Editing an antibody against a Vibrio oxidoreductase

The target comes from a Vibrio SDR family NAD(P)-dependent oxidoreductase: MIVITGASSGLGAELAKLYDAEGKATYLTGRSESKLSTVTNCLSNNVGYRACDLASHQEVEQLFEQLDSIPSTVVHSAVCGFLS

The starting binder is an antibody Fv, a pair of heavy-chain and light-chain variable domains: VH: QVQLVQSGAEVKKPGASVKVSCKASGYTFTDQRISWVRQAPGQGIEWMGWISPYAGKTNYAQKVQGRVTMTTDRSTSTAYMDLRSLRSDDTAVYYCARDNREKSDGFYYPWAIDVWGQGTTVTVSS VL: DVVMTQSPLSLPVTLGQPASISCRSSQSLLDFFSDRSLNWFQQRPGQSPRRLIYKASDRDSGVPDRFSGSGSGTDFTLKISRVEAEDVGFYYCMQRLVGTLTFGGGTKVEIK

Here is the predicted structure of the unmutated complex.
Amino acid sequence: MIVITGASSGLGAELAKLYDAEGKATYLTGRSESKLSTVTNCLSNNVGYRACDLASHQEVEQLFEQLDSIPSTVVHSAVCGFLS
Amino acid sequence: QVQLVQSGAEVKKPGASVKVSCKASGYTFTDQRISWVRQAPGQGIEWMGWISPYAGKTNYAQKVQGRVTMTTDRSTSTAYMDLRSLRSDDTAVYYCARDNREKSDGFYYPWAIDVWGQGTTVTVSS
Amino acid sequence: DVVMTQSPLSLPVTLGQPASISCRSSQSLLDFFSDRSLNWFQQRPGQSPRRLIYKASDRDSGVPDRFSGSGSGTDFTLKISRVEAEDVGFYYCMQRLVGTLTFGGGTKVEIK
């Protein structure tokens, strides 16, 4: 499973499309729920998304605690996601 | 209330095409996919594909790849399924269904079919 | 492709008695989040299908308590604790792993 941070638009959204075209399962996160919904609606292999305020330590911690039990590659496409 | 209302029954000859419409109401049309399925007389349900109304992205079942085109008209909240080169074994009731993503306070939401249209009977006979 | 196999194909039942329908998948339906990607649909005579159960065991809104789903991995069961006349019709399981949907062949429930 490929976890993409900053996936609401820009590079992150394009990376999501590329991994999806390769048949990879994707999980997307970013600040805008409506933009995440839009991006994932067009993906064939997306397993879900979650809006997450990457400036909120609690939200980031909660997100990755639940994802930690799943074999995943994390792709950071935004600078703020790098700080976690 | 979420509703999917389909076009009326059609009778076609082999080699013709059919285009079935599915008008959606009661939700934001571009937020959810529309899946198309069919049910031949006395048979089970066969998935044909889905369309995302936002960008027109489609995913067709292999069995109908090359004969089916799914489209949407966002201004009328209507999905279309066009099946070409009809054969007698395409005789079926065709359904559209909302392929919904449930929002959850969890960190995932699976896709699920939840609401079905009333069905459109397509009869292909020589 | 994930193949879904239902049994029995026909299930005559007596009113007020329990009914049980089996669904087997050719591969595990456990998704990445340990949820079970199995749904059950009811199709009453002359009507379109209606969702009864999702995630193998969760009842949809407005579904009576007499319907229950269970199972995991590849083997799943829909139970009706007491069959009522309105329960006549066809029942289908459906798998919903990423990207694809496949249905079971269906089970016809009818009153003896």
């Amino acid at each position: 499973m490929i976890v993409i941070t900053g996936a609401s638009s820009g590079l992150g959204a394009e990376l999501a499309k590329l991994y999806d075209a390769e048949g990879k399962a994707t999980y997307l996160t970013g600040r805008s729920e409506s933009k995440l919904s839009t991006v994932t609606n067009c993906l064939s292999n997306n397993v879900g998304y979650r809006a997450c305020d990457l400036a909120s330590h609690q939200e980031v911690e909660q997100l990755f605690e639940q994802l930690d039990s799943i074999p995943s590659t994390v792709v950071h496409s935004a600078v703020c996601g790098f700080l976690s | 209330q979420v509703q999917l209302v389909q076009s009326g029954a059609e009778v076609k000859k082999p080699g013709a095409s059919v285009k079935v419409s599915c008008k959606a109401s009661g939700y934001t049309f571009t937020d959810q996919r529309i899946s198309w399925v069919r049910q031949a007389p006395g048979q089970g349900i066969e998935w044909m594909g889905w369309i995302s109304p936002y960008a027109g992205k489609t995913n067709y079942a292999q069995k109908v790849q090359g004969r089916v085109t799914m489209t949407t008209d966002r201004s009328t909240s209507t999905a279309y399924m066009d099946l070409r080169s009809l054969r007698s074994d395409d005789t079926a009731v065709y359904y559209c269904a909302r392929d919904n993503r449930e929002k959850s306070d969890g960190f995932y939401y699976p896709w699920a079919i939840d609401v079905w249209g009333q069905g459109t009977t397509v009869t292909v006979s020589s | 492709d994930v193949v879904m196999t239902q049994s029995p194909l026909s299930l005559p039942v007596t009113l007020g008695q329990p009914a049980s329908i089996s669904c087997r998948s050719s591969q595990s339906l456990l998704d990445f989040f340990s949820d079970r990607s199995l749904n059950w649909f009811q199709q009453r005579p002359g009507q379109s299908p209606r969702r009864l159960i999702y995630k193998a065991s969760d009842r949809d809104s407005g579904v009576p308590d007499r319907f229950s789903g269970s199972g995991s991995g590849t083997d799943f069961t829909l139970k009706i604790s007491r069959v009522e006349a309105e329960d006549v019709g066809f029942y289908y399981c459906m798998q919903r792993l990423v990207g694809t949907l496949t249905f079971g062949g269906g089970t016809k429930v009818e009153i003896k």

The site of interest on the target spans helix residues (E33, T38, T40 to C42, Q66, L67), strand residues (M1, Y27, Y49, R50) and loop residues (A25, L43 to G48, I70). Numbering runs sequentially along each chain and follows no antibody scheme.

Nothing here is measured: the structures are predictions, and each change in binding is a computational model's judgment of them. Every design edits the baseline, meaning the best design so far. The first baseline is the starting antibody, which the model cannot place reliably on the target.

What does heavy-chain W111→H do in the binding loop CDR-H3?

Result: Computed binding stays about level, and the baseline stands. The smaller, more polar histidine finds no lasting partner on the target.

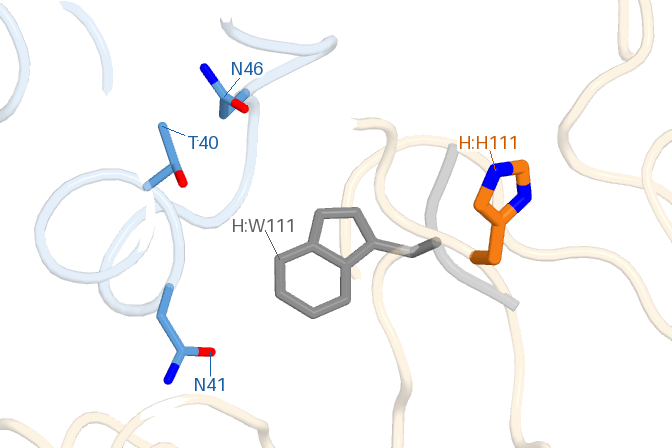
Heavy-chain W111→H, with the old side chain in gray, the new one in orange, and target T40, N41 and N46 in blue. Here and below, any dashes link polar atoms that lie close in one sampled model; the discussion ignores those that don't recur across predictions.

What about heavy-chain K57→R in CDR-H2?

Result: Computed binding goes down, so lysine stays. Arginine keeps the positive charge on a broader tip, but neither version has a dependable pose that could explain the drop.

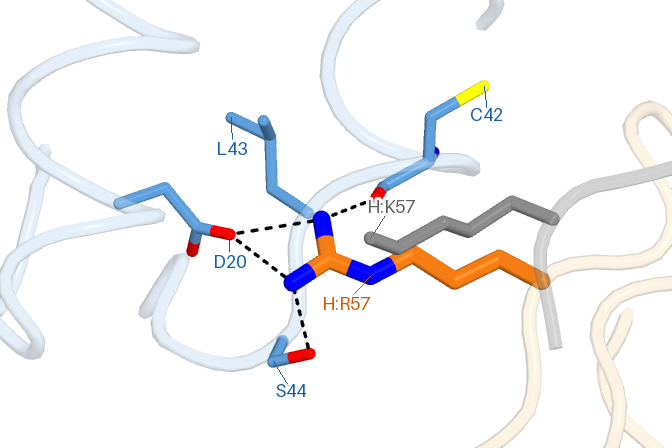
Heavy-chain K57→R with target D20, C42, L43 and S44.

How does heavy-chain G106→D fare in CDR-H3?

Result: There is little change in computed binding, and the edit is dropped. Trading flexible glycine for an acidic side chain leaves the antibody's placement just as uncertain.

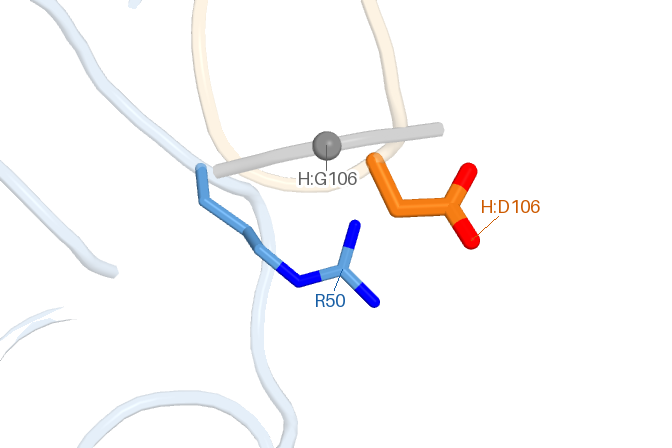
Heavy-chain G106→D with target R50.

What happens with heavy-chain Y109→L, in the same loop?

Result: Computed binding holds roughly steady, and tyrosine remains. Leucine gives up the ring and its hydroxyl, and still no clear binding arrangement emerges.

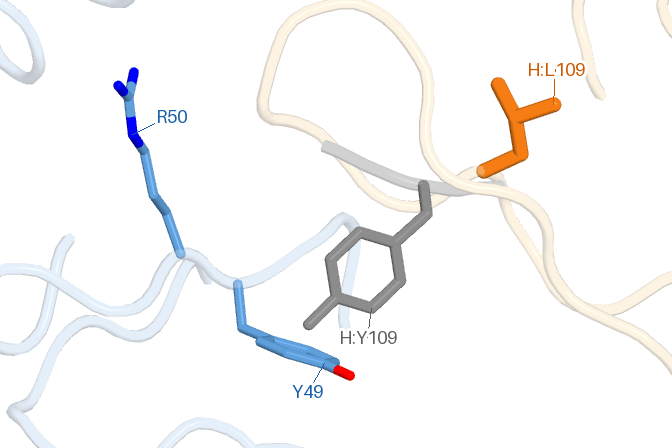
Heavy-chain Y109→L with target Y49 and R50.

What does light-chain G99→S do in CDR-L3?

Result: The design roughly matches the baseline in computed binding and is set aside. Serine offers a small hydrogen-bonding group, but the complex remains unsettled.

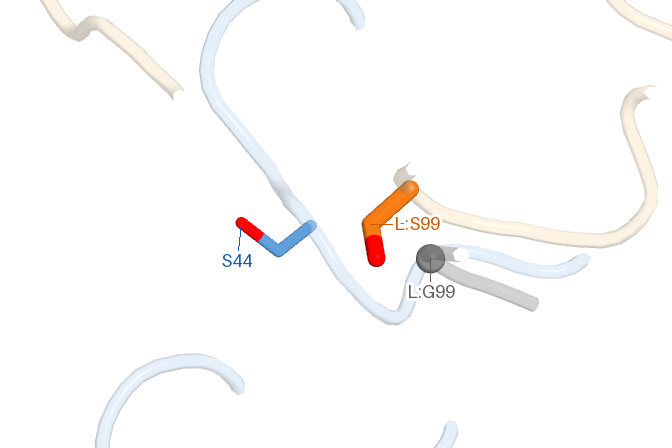
Light-chain G99→S with target S44.

And next door, light-chain V98→K?

Result: This edit sends computed binding down, so valine is kept. A long, charged side chain may be a poor substitute for a compact nonpolar one, though there are no trustworthy contacts to confirm it.

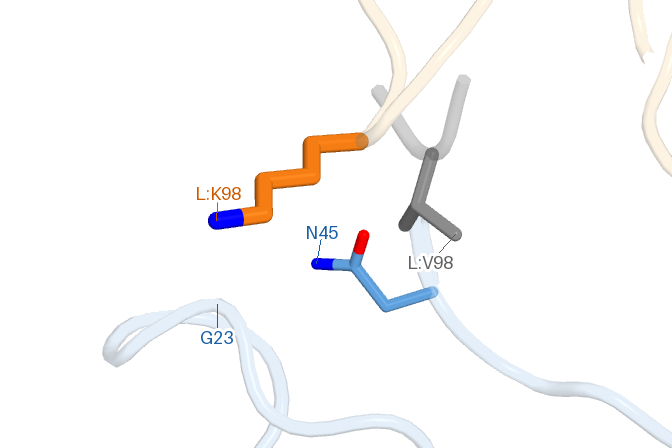
Light-chain V98→K with target G23 and N45, the old binder laid onto the new pose.

What comes of heavy-chain D105→G in CDR-H3?

Result: Computed binding hardly moves, and the starting antibody is still the baseline. Removing a negative charge and freeing the backbone does not produce a well-defined complex.

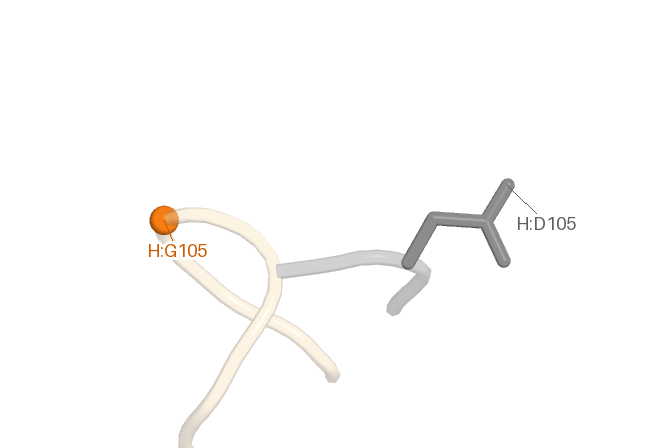
Heavy-chain D105→G, the old binder laid onto the new pose, with no target residue near enough to draw.

How does heavy-chain R101→Y fare, also in CDR-H3?

Result: Computed binding goes up, and this design becomes the baseline. With arginine, the antibody has no reliable placement. With tyrosine it does: the new side chain rests against target T40, N46 and Y49 and hydrogen-bonds to N46. Tyrosine plausibly suits this partly polar, partly aromatic patch because it combines a rigid surface with a hydroxyl, whereas arginine is flexible and charged.

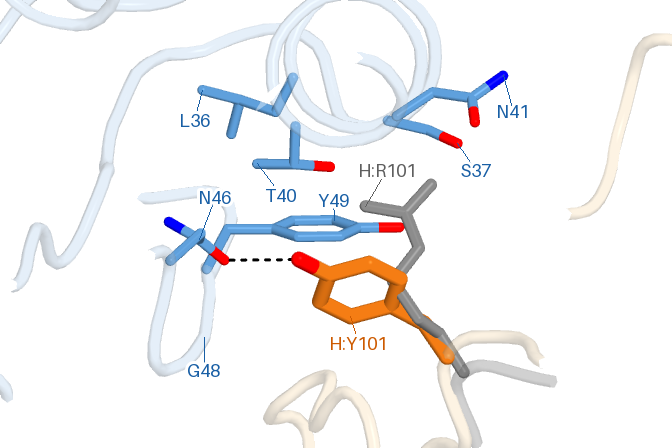
Heavy-chain R101→Y with target residues including T40, N46 and Y49.

What does heavy-chain S52→G do in CDR-H2?

Result: Computed binding drops sharply, and serine stays. In the baseline, serine hydrogen-bonds to target N41, including its backbone. Glycine has no side chain to do this, and the model can no longer place the antibody with confidence. The little hydroxyl appears to be an anchor, although added loop flexibility could also contribute.

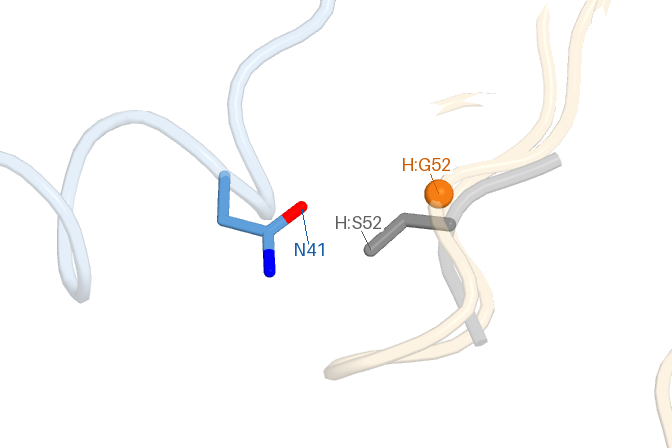
Heavy-chain S52→G with target N41, the variant laid onto the earlier design's pose.

What does heavy-chain K57→R do on this baseline?

Result: Again computed binding goes down, and the edit is discarded. Lysine lies against target C42, while the arginine design has no dependable pose. Since both are positive, shape is the likelier cause: the wide, flat end of arginine may fit less well than slender lysine.

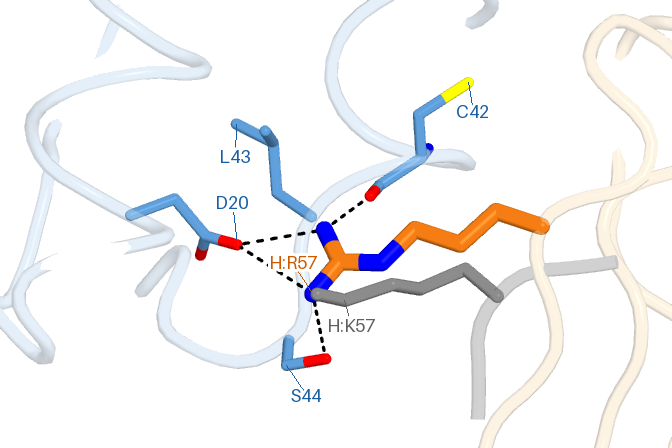
Heavy-chain K57→R with target D20, C42, L43 and S44.

What about heavy-chain R33→L in CDR-H1?

Result: Computed binding falls a long way, so arginine remains. It only grazes target N41 and L43, yet with leucine the whole placement becomes uncertain. Such light contact does not explain so large a loss. Arginine may matter through its charge or by supporting neighboring loops.

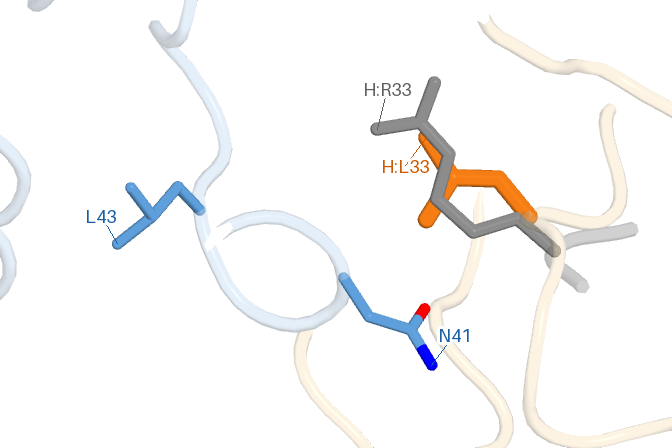
Heavy-chain R33→L with target N41 and L43, the variant laid onto the earlier design's pose.

What happens with light-chain F32→V in CDR-L1?

Result: Computed binding is about the same, and the baseline keeps phenylalanine. Its ring sits against target M1 and I70, while the shorter valine makes no consistent contact. Losing that hydrophobic packing costs little, which suggests that a visible contact need not be an important one.

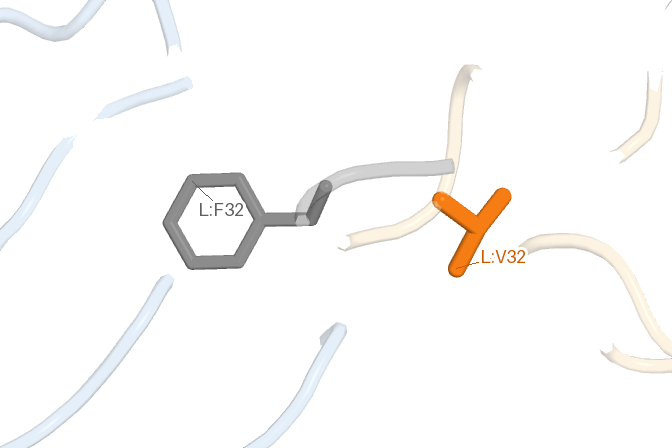
Light-chain F32→V, the old binder laid onto the new pose, with no target residue near enough to draw.

And its neighbor, light-chain F33→L?

Result: The edit leaves computed binding essentially unchanged and is not carried forward. Phenylalanine touches target Y27 and Q66, whereas leucine touches Y27 and L67. Elsewhere, heavy-chain F107 picks up target L63. One nonpolar arrangement seems to replace another of similar worth.

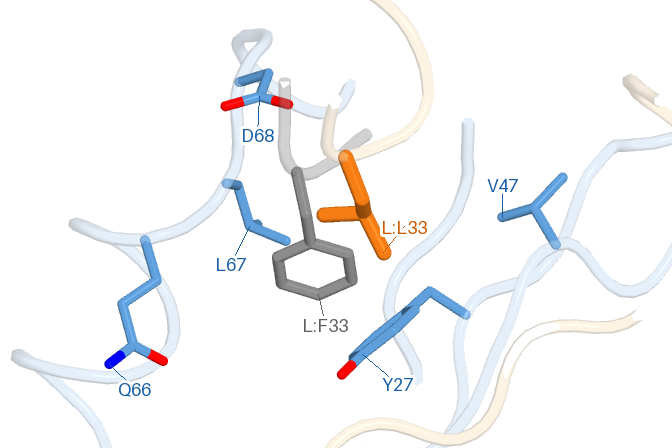
Light-chain F33→L with target residues including Y27, Q66 and L67.

What comes of light-chain D31→A, in the same loop?

Result: Up goes computed binding, and alanine joins heavy-chain Y101 in the baseline. Aspartate only brushes target I70, and alanine has no steady partner, so no new contact accounts for the gain. One possibility is that a charged group is costly beside a hydrophobic residue, where it sheds water without finding a compensating partner.

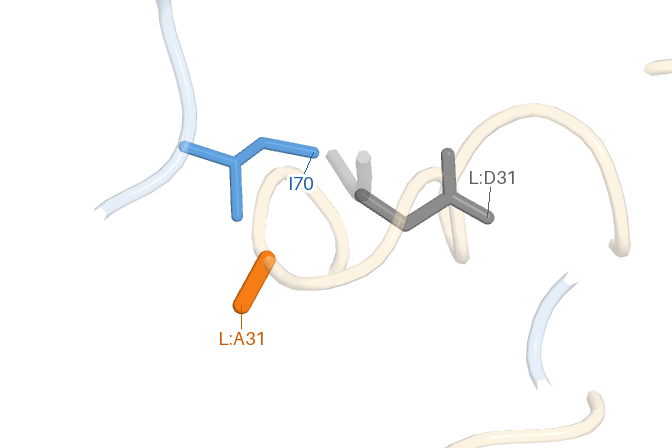
Light-chain D31→A with target I70.

What does heavy-chain Y101→G do?

Result: Computed binding goes down steeply, and tyrosine is retained. Glycine removes the packing against target T40 and Y49 along with the hydrogen bond to N46, and the pose becomes unreliable. This suggests the earlier gain comes from what tyrosine adds, since simply being rid of arginine is not enough.

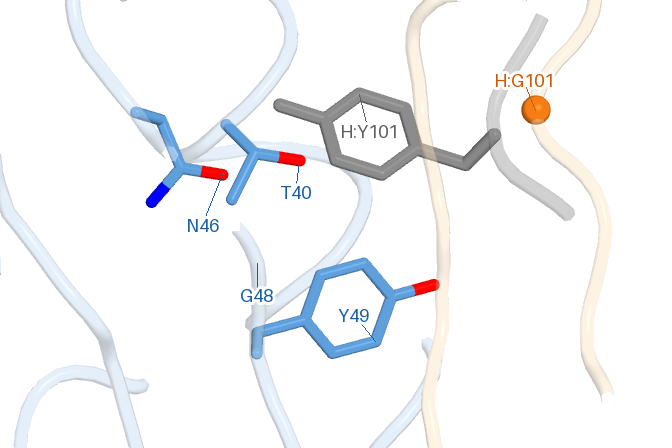
Heavy-chain Y101→G with target T40, N46, G48 and Y49.

How does heavy-chain F107→N fare in CDR-H3?

Result: Computed binding goes up by a wide margin, making this the baseline. Phenylalanine leans on target Y27, R50, L63 and Q66. Asparagine gives up L63 but stays against Y27 and R50, and it hydrogen-bonds to Y27 and Q66. The backbone of heavy-chain D105 also gains a hydrogen bond to target R50. The likely lesson is that this patch presents polar groups, which an amide can satisfy and a phenyl ring mostly just covers.

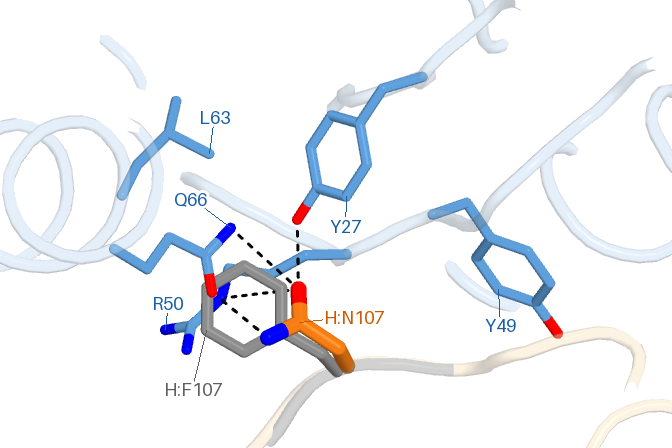
Heavy-chain F107→N with target Y27, Y49, R50, L63 and Q66.

What happens with heavy-chain S52→K?

Result: A large fall in computed binding leaves the baseline as it is. Serine nestles against target N41 and hydrogen-bonds to it. Lysine still touches N41 but bonds to the backbone of target T40 and L43 instead, and heavy-chain K57 gains contact with target S44. Meanwhile, heavy-chain D31 loses its backbone hydrogen bond to target N41, and heavy-chain W50 and Y54 lose their packing against target L43 and T38, respectively. The long side chain seems to win its own bonds at the expense of the surrounding fit.

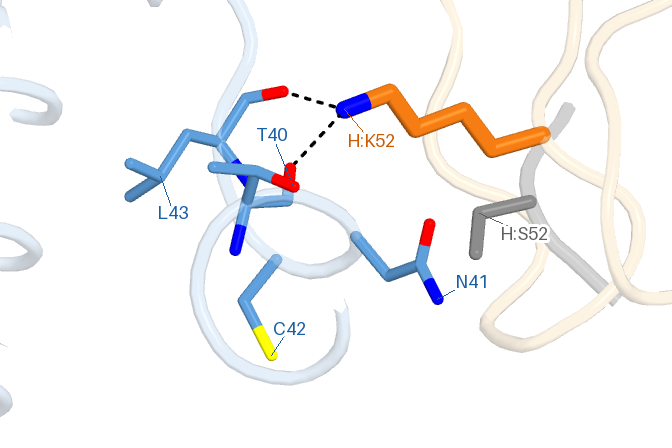
Heavy-chain S52→K with target T40, N41, C42 and L43.

The best design overall carries heavy-chain R101→Y, heavy-chain F107→N and light-chain D31→A. Its computed binding is far above that of the starting antibody, and its interface is predicted with confidence.

Its sequence is: VH: QVQLVQSGAEVKKPGASVKVSCKASGYTFTDQRISWVRQAPGQGIEWMGWISPYAGKTNYAQKVQGRVTMTTDRSTSTAYMDLRSLRSDDTAVYYCARDNYEKSDGNYYPWAIDVWGQGTTVTVSS VL: DVVMTQSPLSLPVTLGQPASISCRSSQSLLAFFSDRSLNWFQQRPGQSPRRLIYKASDRDSGVPDRFSGSGSGTDFTLKISRVEAEDVGFYYCMQRLVGTLTFGGGTKVEIK

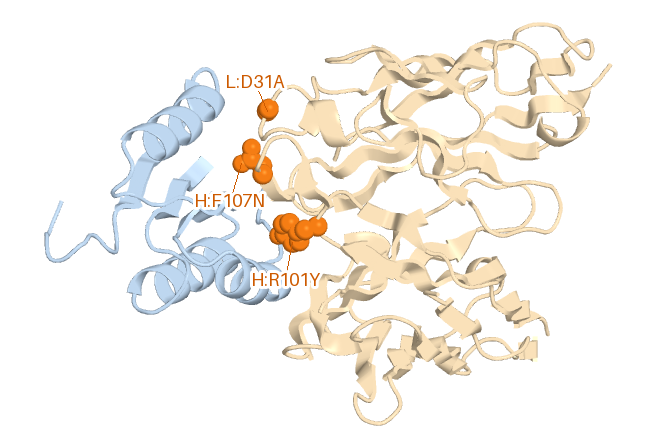
The whole final complex, with the target in pale blue, the binder in pale orange, and side chains that differ from the start as orange spheres.

So what does this target want from a binder? In CDR-H3, the predictions favor side chains that both pack and hydrogen-bond: tyrosine at heavy-chain 101 for target T40, N46 and Y49, and a small amide at heavy-chain 107 for target Y27, R50 and Q66. Heavy-chain Y108 also bonds to target E33 and pairs backbone to backbone with target Y49, though no edit tests its importance.

Around target N41 and C42, the predictions favor the original residues: a small hydroxyl at heavy-chain 52, lysine at heavy-chain 57 and arginine at heavy-chain 33. On the light chain they favor a nonpolar face, with alanine at 31 and valine at 98, the latter resting against target A25, N45 and V47. Light-chain F32 and F33 cover the hydrophobic area around target M1, but each tolerates the smaller nonpolar replacement tried.

The changes to avoid, by these predictions, are removing the side chain at heavy-chain 52 or 101, putting lysine at heavy-chain 52 or light-chain 98, and placing leucine at heavy-chain 33 or arginine at heavy-chain 57. New hydrogen bonds appear to help at this site when they leave the neighboring contacts intact.